# Fitting a helical minibinder to the endonuclease YncB

A helix presents its side chains at fixed intervals, and a β-sheet offers them little room to hide. The problem at this site on endonuclease YncB, a thermonuclease-family protein from Flavobacteriaceae, is to fit one to the other. Its strands and adjoining loops mix hydrocarbon with lysines and small polar groups, so a binder must cover the greasy parts without stranding the polar ones.

Target sequence: MINFKSSTLLSLILLFLIGWNSYSQVLSGKVIAITDGDTFKLMTIDSIIHRIRIASIDCPEKKQAFSKRAKQFTSDAVFGKNIIVEVASTDRYGRLIAKVHYNDSLVLNEELLRNGLAWHFVKYSKDTLLQELEDHARNEKIGLWQDPSSIPPWEWRSKKKKSKKLRNNP

Starting binder, 71 residues: QSYKELIEDFAKDDPFLQIQAKKLFARIDNGEKLSENEKMVFYFLLKGAGQDPKEIKRIFRDLGGDDYDEE

Predicted structure:
């Protein structure tokens, strides 16, 4: 008589692990709009337009130094091209959080860091390669690291909220 | 030269863009309003066809539609 407990449990665990590993989603499409350095719009072959947020990194905010350079870099990299994105999740704004592949072997998440045009978003990522790329750009004073007083976009956003609150409560 | 001819030339080797352009032209010719997504695709096609932002804004206004802001 087959041991029902052991066989059934192993089968359920294997099916669960296979199902879990199968939840990553790959999309391909044409980049039809660049919103900013870490955000763009992808049109898939079914004519659906997806808002893509580049995972694990944070580019300068609109009025922050290097914002236009980061946007231009992303545009030069992917605008008008067919690319592949690996979607990890959807955020509360409906954006697809993704790893972005382009030019056969390049990863835009990594190239933005390598060129000093983004921060590794350490609140959401423990990726050691991304941290190494940021550290290298910082040590070599590449891009935004030419300014020793540069602050990350999440601190910039926090300072903007604090300034607005003080102005509204004179 | 009309924006349709410019878009058709831009899309001539891309069957997917040809389908998108044909859909947009049919809606415009029927006097139908473009959705926000359709405006985005139209903007992309006009830009690819070599139109600068000022000319694109003029084309949107000439069609009696709302302005489109890429931002």
């Amino acid at each position: 008589m087959i041991n029902f407990k052991s066989s059934t449990l192993l089968s359920l665990i294997l099916l669960f692990l296979i199902g879990w590993n199968s939840y990553s989603q790959v999309l391909s499409g044409k980049v039809i709009a660049i919103t900013d350095g870490d955000t763009f719009k992808l049109m898939t072959i079914d004519s659906i337009i997806h808002r893509i947020r580049i995972a694990s990194i944070d580019c300068p905010e609109k009025k922050q130094a290097f914002s236009k350079r980061a946007k231009q870099f992303t545009s030069d990299a992917v605008f008008g091209k067919n690319i592949i994105v690996e979607v990890a999740s959807t955020d509360r704004y409906g954006r697809l959080i993704a790893k972005v592949h382009y030019n056969d072997s390049l990863v835009l998440n990594e190239e933005l860091l390598r060129n000093g045009l983004a921060w590794h978003f350490v609140k959401y990522s423990k990726d050691t390669l991304l941290q190494e790329l940021e550290d290298h750009a910082r040590n070599e004073k590449i891009g935004l690291w030419q300014d020793p007083s540069s602050i990350p976009p999440w601190e910039w956003r926090s300072k903007k909220k604090k300034s607005k609150k003080l102005r509204n409560n004179p | 030269q009309s924006y349709k001819e410019l878009i058709e030339d831009f899309a001539k080797d891309d069957p997917f863009l040809q389908i998108q352009a044909k859909k947009l032209f049919a809606r415009i010719d029927n006097g139908e309003k473009l959705s926000e997504n359709e405006k985005m695709v139209f903007y992309f096609l006009l830009k690819g066809a070599g139109q600068d932002p000022k000319e694109i804004k003029r084309i949107f206004r000439d069609l009696g539609g709302d302005d489109y802001d890429e931002e």

All structures and outcomes here are computed, with the effect of each change judged from a modelled interface and never measured.

The starting binder uses its second and third helices. From the second, Phe16, Leu17 and Gln20 meet the target's Lys30 and the stretch from Met43 to Ser47, while Asp14, in the preceding loop, pairs with Lys30. From the third, Asn37, Met40, Val41, Phe44 and Lys47 cover a surface running from the target's Ile49 across Ile32 to Phe79. Each design is compared with the parent, the best design up to that point, and all changes are made in the binder.

## 1. Tyrosine at 37 and isoleucine at 41

Grafting tyrosine in place of Asn37 and isoleucine in place of Val41 onto the parent greatly loosens its predicted grip. In the parent, these third-helix residues rest on the target's Ile49 and Met43, respectively. Both changes add bulk, so crowding is plausible, but the variant has no reliable pose and the two effects cannot be separated here.

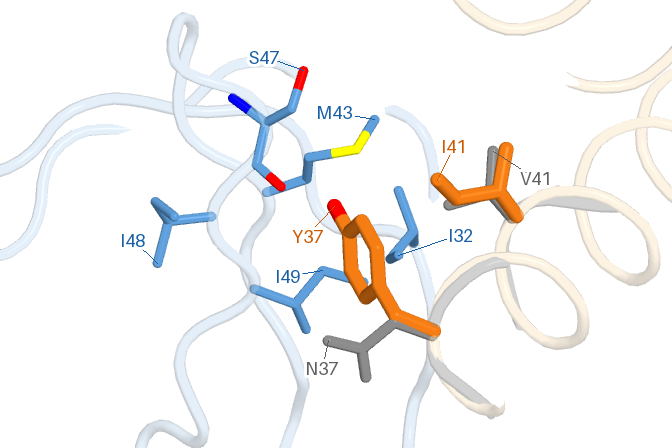
Tyrosine in place of Asn37 and isoleucine in place of Val41, laid onto the parent's pose near target Met43 and Ile49, with old side chains gray, new ones orange and target residues blue. In every panel, a dashed line is a polar contact in that particular model; only those that persist from model to model count as bonds in the text.

## 2. Asparagine at 20

Asparagine in place of Gln20 gives a worse predicted binder. The glutamine, in the second helix, lies against the target's Met43 and hydrogen-bonds to Ser47. Asparagine carries the same amide on a stem shorter by one carbon, which may leave a polar group near the methionine without a good partner. The placement of the variant is too uncertain to confirm this.

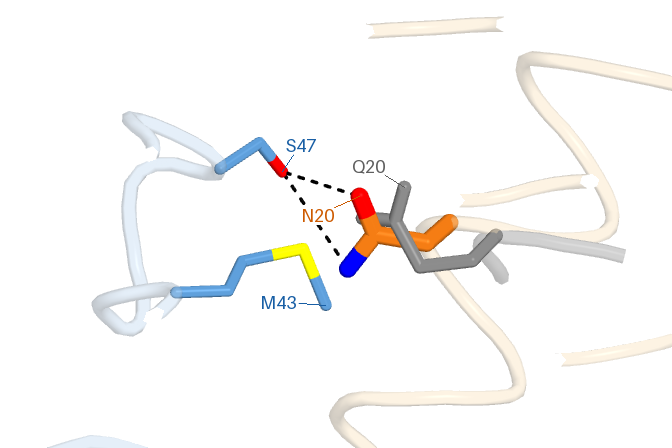
Asparagine in place of Gln20, with target Met43 and Ser47.

## 3. Leucine at 44

With leucine in place of Phe44, the modelled interaction suffers. The parent's ring, on the third helix, spans the target's Lys30, Ile32, Phe79 and Gly80. Glycine has no side chain, so a flat ring can lie close over it. Leucine is hydrophobic but smaller and branched, and probably cannot cover the same patch, though no dependable pose emerges.

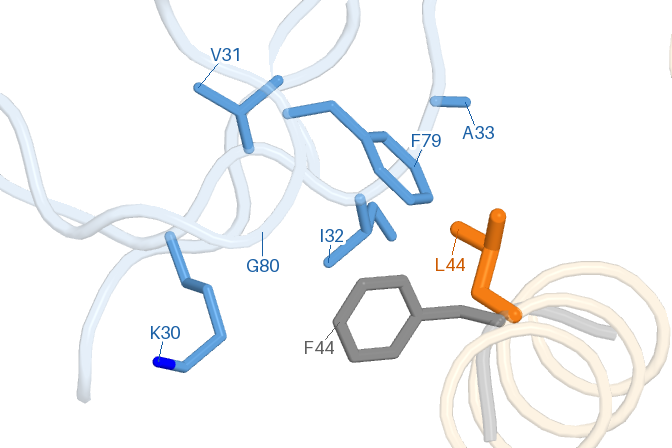
Leucine in place of Phe44, laid onto the parent's pose beside target Lys30, Ile32, Phe79 and Gly80.

## 4. Tyrosine at 16

The design with tyrosine in place of Phe16 should bind less tightly than the parent. This second-helix phenylalanine sits against the target's Met43, Thr44 and Ile45. Tyrosine adds only a hydroxyl, but that group needs room and is costly to take out of water. Either demand could be the obstacle, since the variant finds no convincing position on the target.

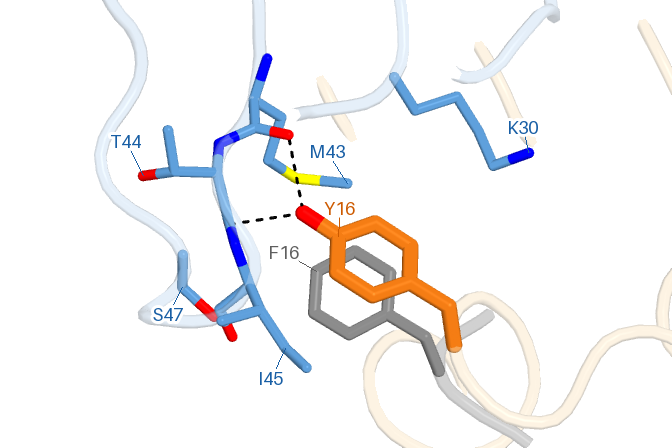
Tyrosine in place of Phe16, with target Met43, Thr44 and Ile45.

## 5. Isoleucine at 41 and phenylalanine at 68

With isoleucine in place of Val41 and phenylalanine in place of Tyr68, the binder is predicted to outperform the parent. Valine reaches only the target's Met43, whereas isoleucine, one carbon larger, also reaches Ser47 and Ile49. The binder's Phe16 gains a contact with target Gly29 as well.

Residue 68 lies in a loop and makes no lasting contact with the target in either form. Fuller packing at 41 is therefore the likelier explanation, although neither change is tested alone. Both pass into the new parent.

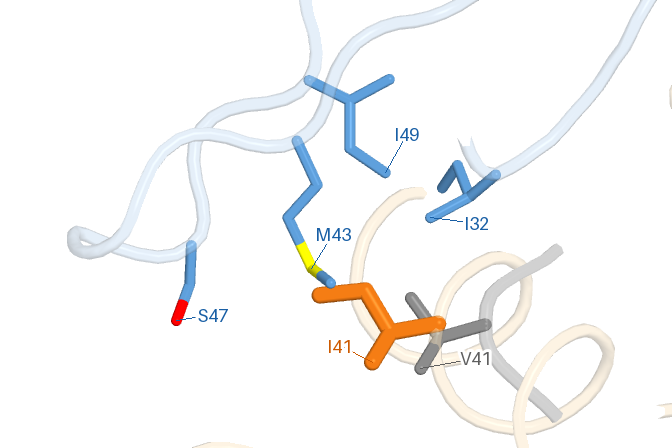
Isoleucine in place of Val41, with target Met43, Ser47 and Ile49.

## 6. Tyrosine at 37

For the design with tyrosine in place of Asn37, predicted affinity is far lower than the parent's. The compact asparagine rests on the target's Ile49, and with the large phenolic ring there the complex has no trustworthy pose. An aromatic ring beside an isoleucine looks attractive on paper, but its shape apparently does not suit this spot. Because the change acts alone here, it is also the likely cause of the loss in design 1.

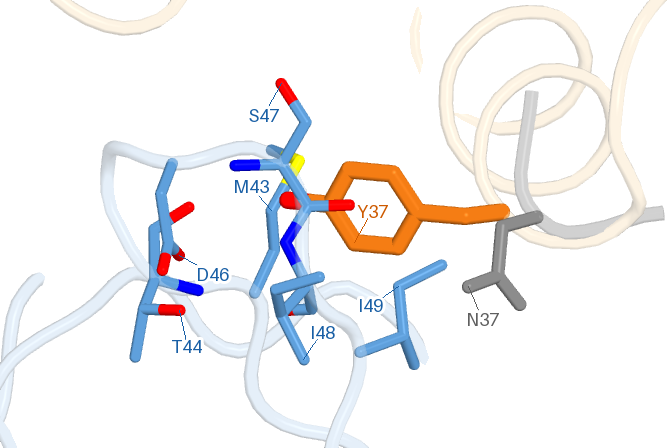
Tyrosine in place of Asn37, laid onto the parent's pose near target Ser47, Ile48 and Ile49.

## 7. Glycine at 14 and threonine at 37

Introducing glycine in place of Asp14 and threonine in place of Asn37 sharply weakens the modelled hold on the target. Glycine removes the carboxylate that pairs with the target's Lys30 and makes the loop more flexible. Threonine puts a β-branched side chain, generally less comfortable in a helix, where asparagine meets target Ile49. Either could be costly, and no well-defined pose is available to distinguish them.

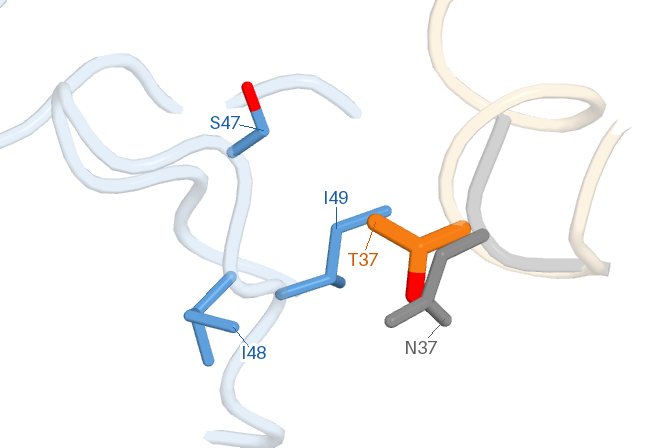
Threonine in place of Asn37, laid onto the parent's pose near target Ser47, Ile48 and Ile49.

## 8. Tyrosine at 16 in the current parent

Tyrosine in place of Phe16, now alongside Ile41 and Phe68, makes a much worse predicted binder. Phenylalanine here touches the target's Gly29, Lys30, Met43, Thr44 and Ile45, while tyrosine retains only Met43 and Ile45. The binder's Gln20 also loses its hydrogen bond to the backbone of target Ile45, and its Ile41 leaves target Ser47. The hydroxyl seems to unseat the ring and shift its neighbours, which would also account for design 4.

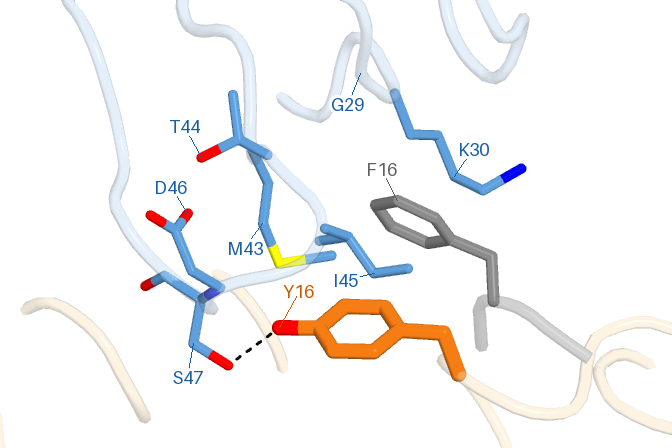
Tyrosine in place of Phe16, with target Gly29, Lys30, Met43, Thr44 and Ile45.

## 9. Valine at 44

When valine stands in place of Phe44, the predicted interaction suffers badly. Valine is shorter even than leucine and is unlikely to stretch from the target's Lys30 and Ile32 to Phe79 and Gly80. Again the binder cannot be placed with any certainty. The two aliphatic replacements together suggest that this patch needs the ring's shape as well as its hydrophobicity.

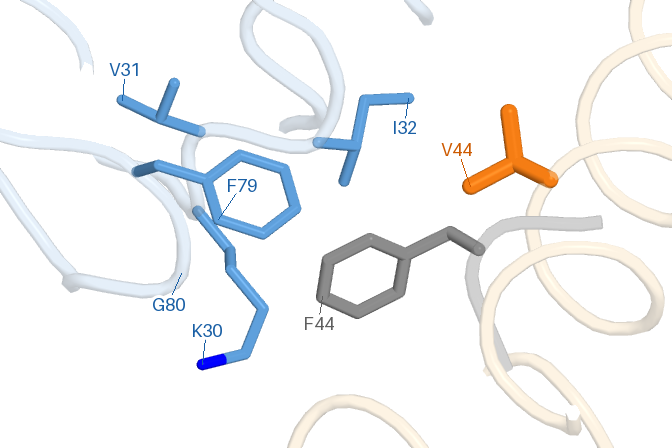
Valine in place of Phe44, with target Lys30, Ile32, Phe79 and Gly80.

## 10. Glutamate at 40

The design with glutamate in place of Met40 is expected to bind more tightly than the parent. Methionine, on the third helix, lies against the target's Ile32, Lys41 and Ile49. Glutamate gives up Ile32, keeps the other contacts and forms a salt bridge with Lys41.

A lysine offers both a hydrocarbon stem and a charged tip. Methionine can satisfy only the stem, whereas glutamate complements both, which probably outweighs the lost packing. Glu40 is carried forward.

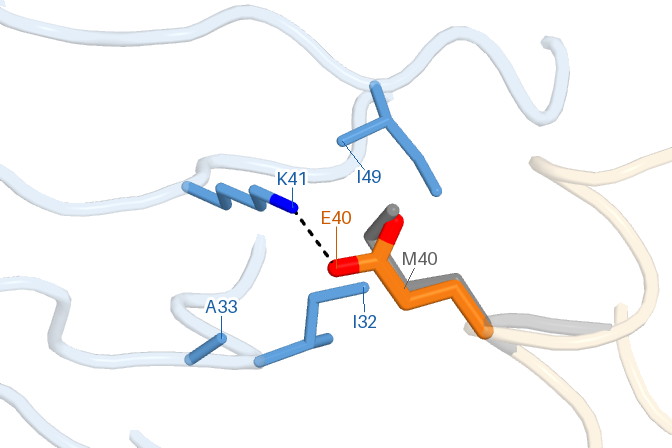
Glutamate in place of Met40, with target Ile32, Lys41 and Ile49.

## 11. Glycine at 15 and tyrosine at 37

With glycine in place of Pro15 and tyrosine in place of Asn37, the binder falls far short of the parent in prediction. Tyrosine keeps the contact with target Ile49 and adds Ile48, so the contacts do not explain the loss. Residue 15 has no persistent contact with the target before or after, though glycine may loosen the start of the second helix. Its share is unknown, but every design carrying Tyr37 has fared very poorly.

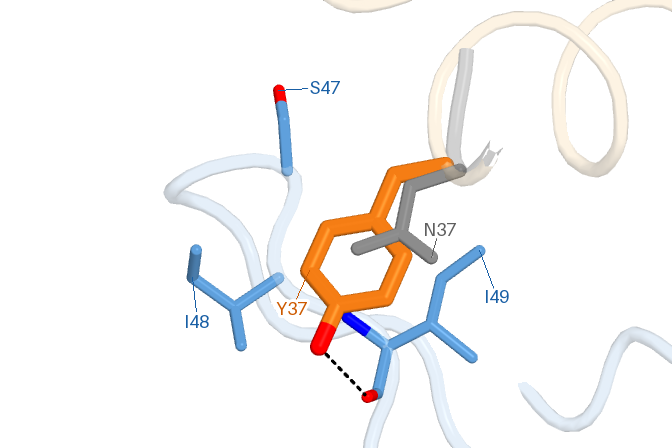
Tyrosine in place of Asn37, with target Ile48 and Ile49.

## 12. Tryptophan at 44

With tryptophan in place of Phe44, computed affinity is far below the parent's. The indole stays on the target's Lys30 and Ile32 and hydrogen-bonds to the Ile32 backbone, but it loses Phe79 and Gly80. Elsewhere, the binder's Lys23 gains a hydrogen bond to the backbone of target Ile45.

These polar gains evidently do not compensate. With smaller and larger side chains both predicted to bind less well, phenylalanine appears to have the right dimensions to bridge the whole patch.

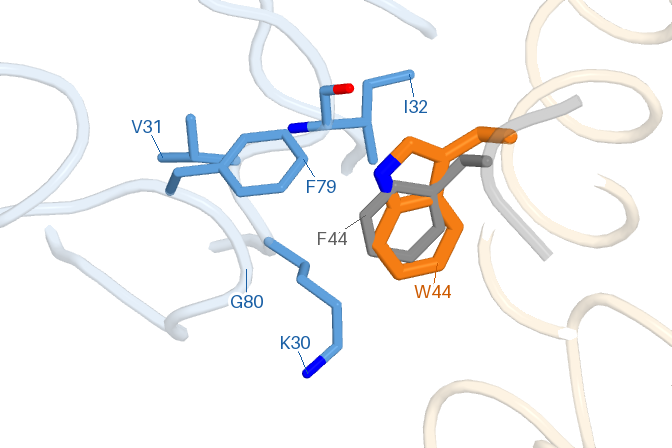
Tryptophan in place of Phe44, with target Lys30, Ile32, Phe79 and Gly80.

## 13. Methionine at 16 and tryptophan at 40

Grafting methionine in place of Phe16 and tryptophan in place of Glu40 onto the parent greatly loosens its computed grip. Methionine keeps the target's Lys30, Met43 and Ile45 but misses Gly29 and Thr44. Tryptophan lies on target Ala33 and Lys41, giving up Ile49 and the salt bridge.

The rest of the interface shifts too. The binder's Gln20 loses its bond to the Ile45 backbone and its packing on Ser47, and its Lys23 loses a hydrogen bond to Ser47. Binder Lys47 now touches target Phe79, and binder Glu71 pairs with target Lys71. The missing ring and the missing charge are both plausible causes, and their shares cannot be assigned.

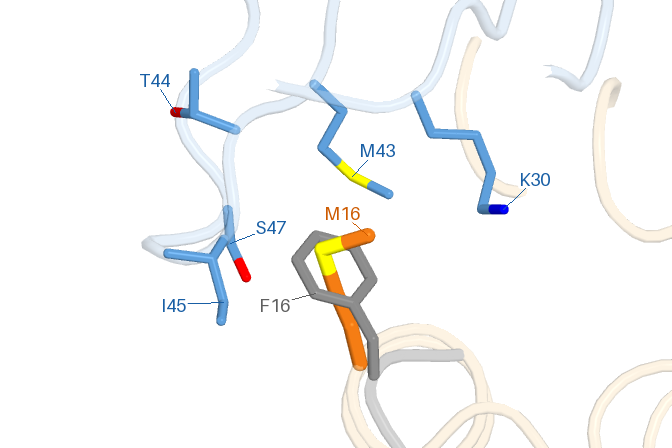
Methionine in place of Phe16, with the parent laid onto the new pose, near target Lys30, Met43, Thr44 and Ile45.

## 14. Alanine at 20

Alanine in place of Gln20 yields a better predicted binder. In this parent, glutamine touches the target's Met43 and Ser47 and hydrogen-bonds to both Ser47 and the Ile45 backbone. Alanine keeps only Met43, and the binder's Lys23 also lets go of Ser47. Meanwhile, binder Phe16 trades target Lys30 and Met43 for Ser28 and Asn82, and binder Asp14 gains a hydrogen bond to Asn82.

A small side chain that favors helices may let this part of the binder settle into a better position. The glutamine's bonds may barely repay the cost of removing its amide from water, and asparagine in design 2 would bear that cost with less reach. Ala20 is kept.

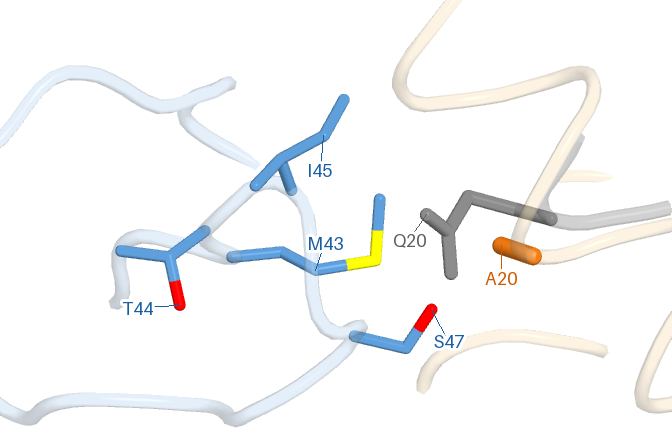
Alanine in place of Gln20, with target Met43, Ile45 and Ser47.

## 15. Histidine at 14 and methionine at 41

With histidine in place of Asp14 and methionine in place of Ile41, the modelled interaction suffers severely. Histidine lacks the negative charge with which aspartate engages the target's Lys30, and may not preserve the bond to Asn82. Methionine is longer and more flexible than the isoleucine fitted among target Met43, Ser47 and Ile49. No credible pose results, so either change, or both, may be responsible.

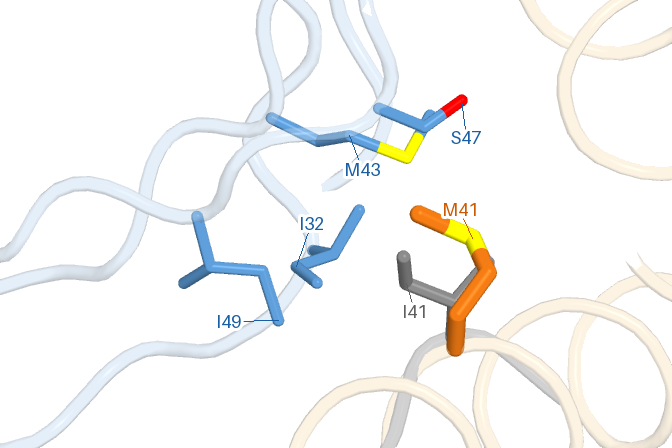
Methionine in place of Ile41, laid onto the parent's pose near target Met43, Ser47 and Ile49.

## What this target asks of a binder

The best design overall is design 14, which carries Ala20, Glu40, Ile41 and Phe68. It is predicted to bind far better than the starting binder, and its interface is modelled with confidence.

Final sequence: QSYKELIEDFAKDDPFLQIAAKKLFARIDNGEKLSENEKEIFYFLLKGAGQDPKEIKRIFRDLGGDDFDEE

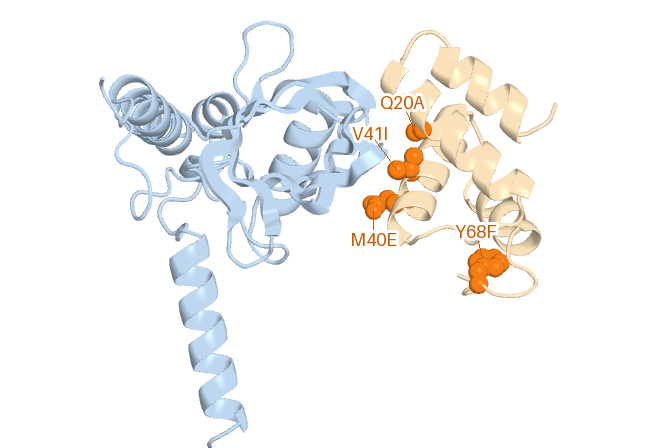
The final complex, with the target pale blue, the binder pale orange and the side chains that differ from the start shown as orange spheres.

The predictions favor a phenylalanine on each contacting helix. The binder's Phe44 bridges target Lys30, Ile32, Phe79 and Gly80, and its Phe16 lies among target Ser28, Gly29, Thr44, Ile45 and Asn82. Around these rings, compact nonpolar side chains appear to fit well: alanine at 20 against target Met43, and isoleucine at 41 against Met43, Ser47 and Ile49, although the isoleucine's gain comes only in company with Phe68. The binder's Leu17 and Ile19 add packing on target Lys30 and Ile45, and its Lys23 bonds to the Asp46 backbone, but none of these is varied.

Beside the target's lysines, the predictions favor acids. Glutamate at 40 pairs with Lys41, and aspartate at 14 pairs with Lys30, though the case for the aspartate rests on designs that carry a second change. At 37, against target Ile49, asparagine remains the preferred residue of those tried.

The models argue against tyrosine at 16 or 37, leucine, valine or tryptophan at 44, and an amide side chain at 20. On this surface they favor matched shape and charge over added bulk or extra hydrogen bonds.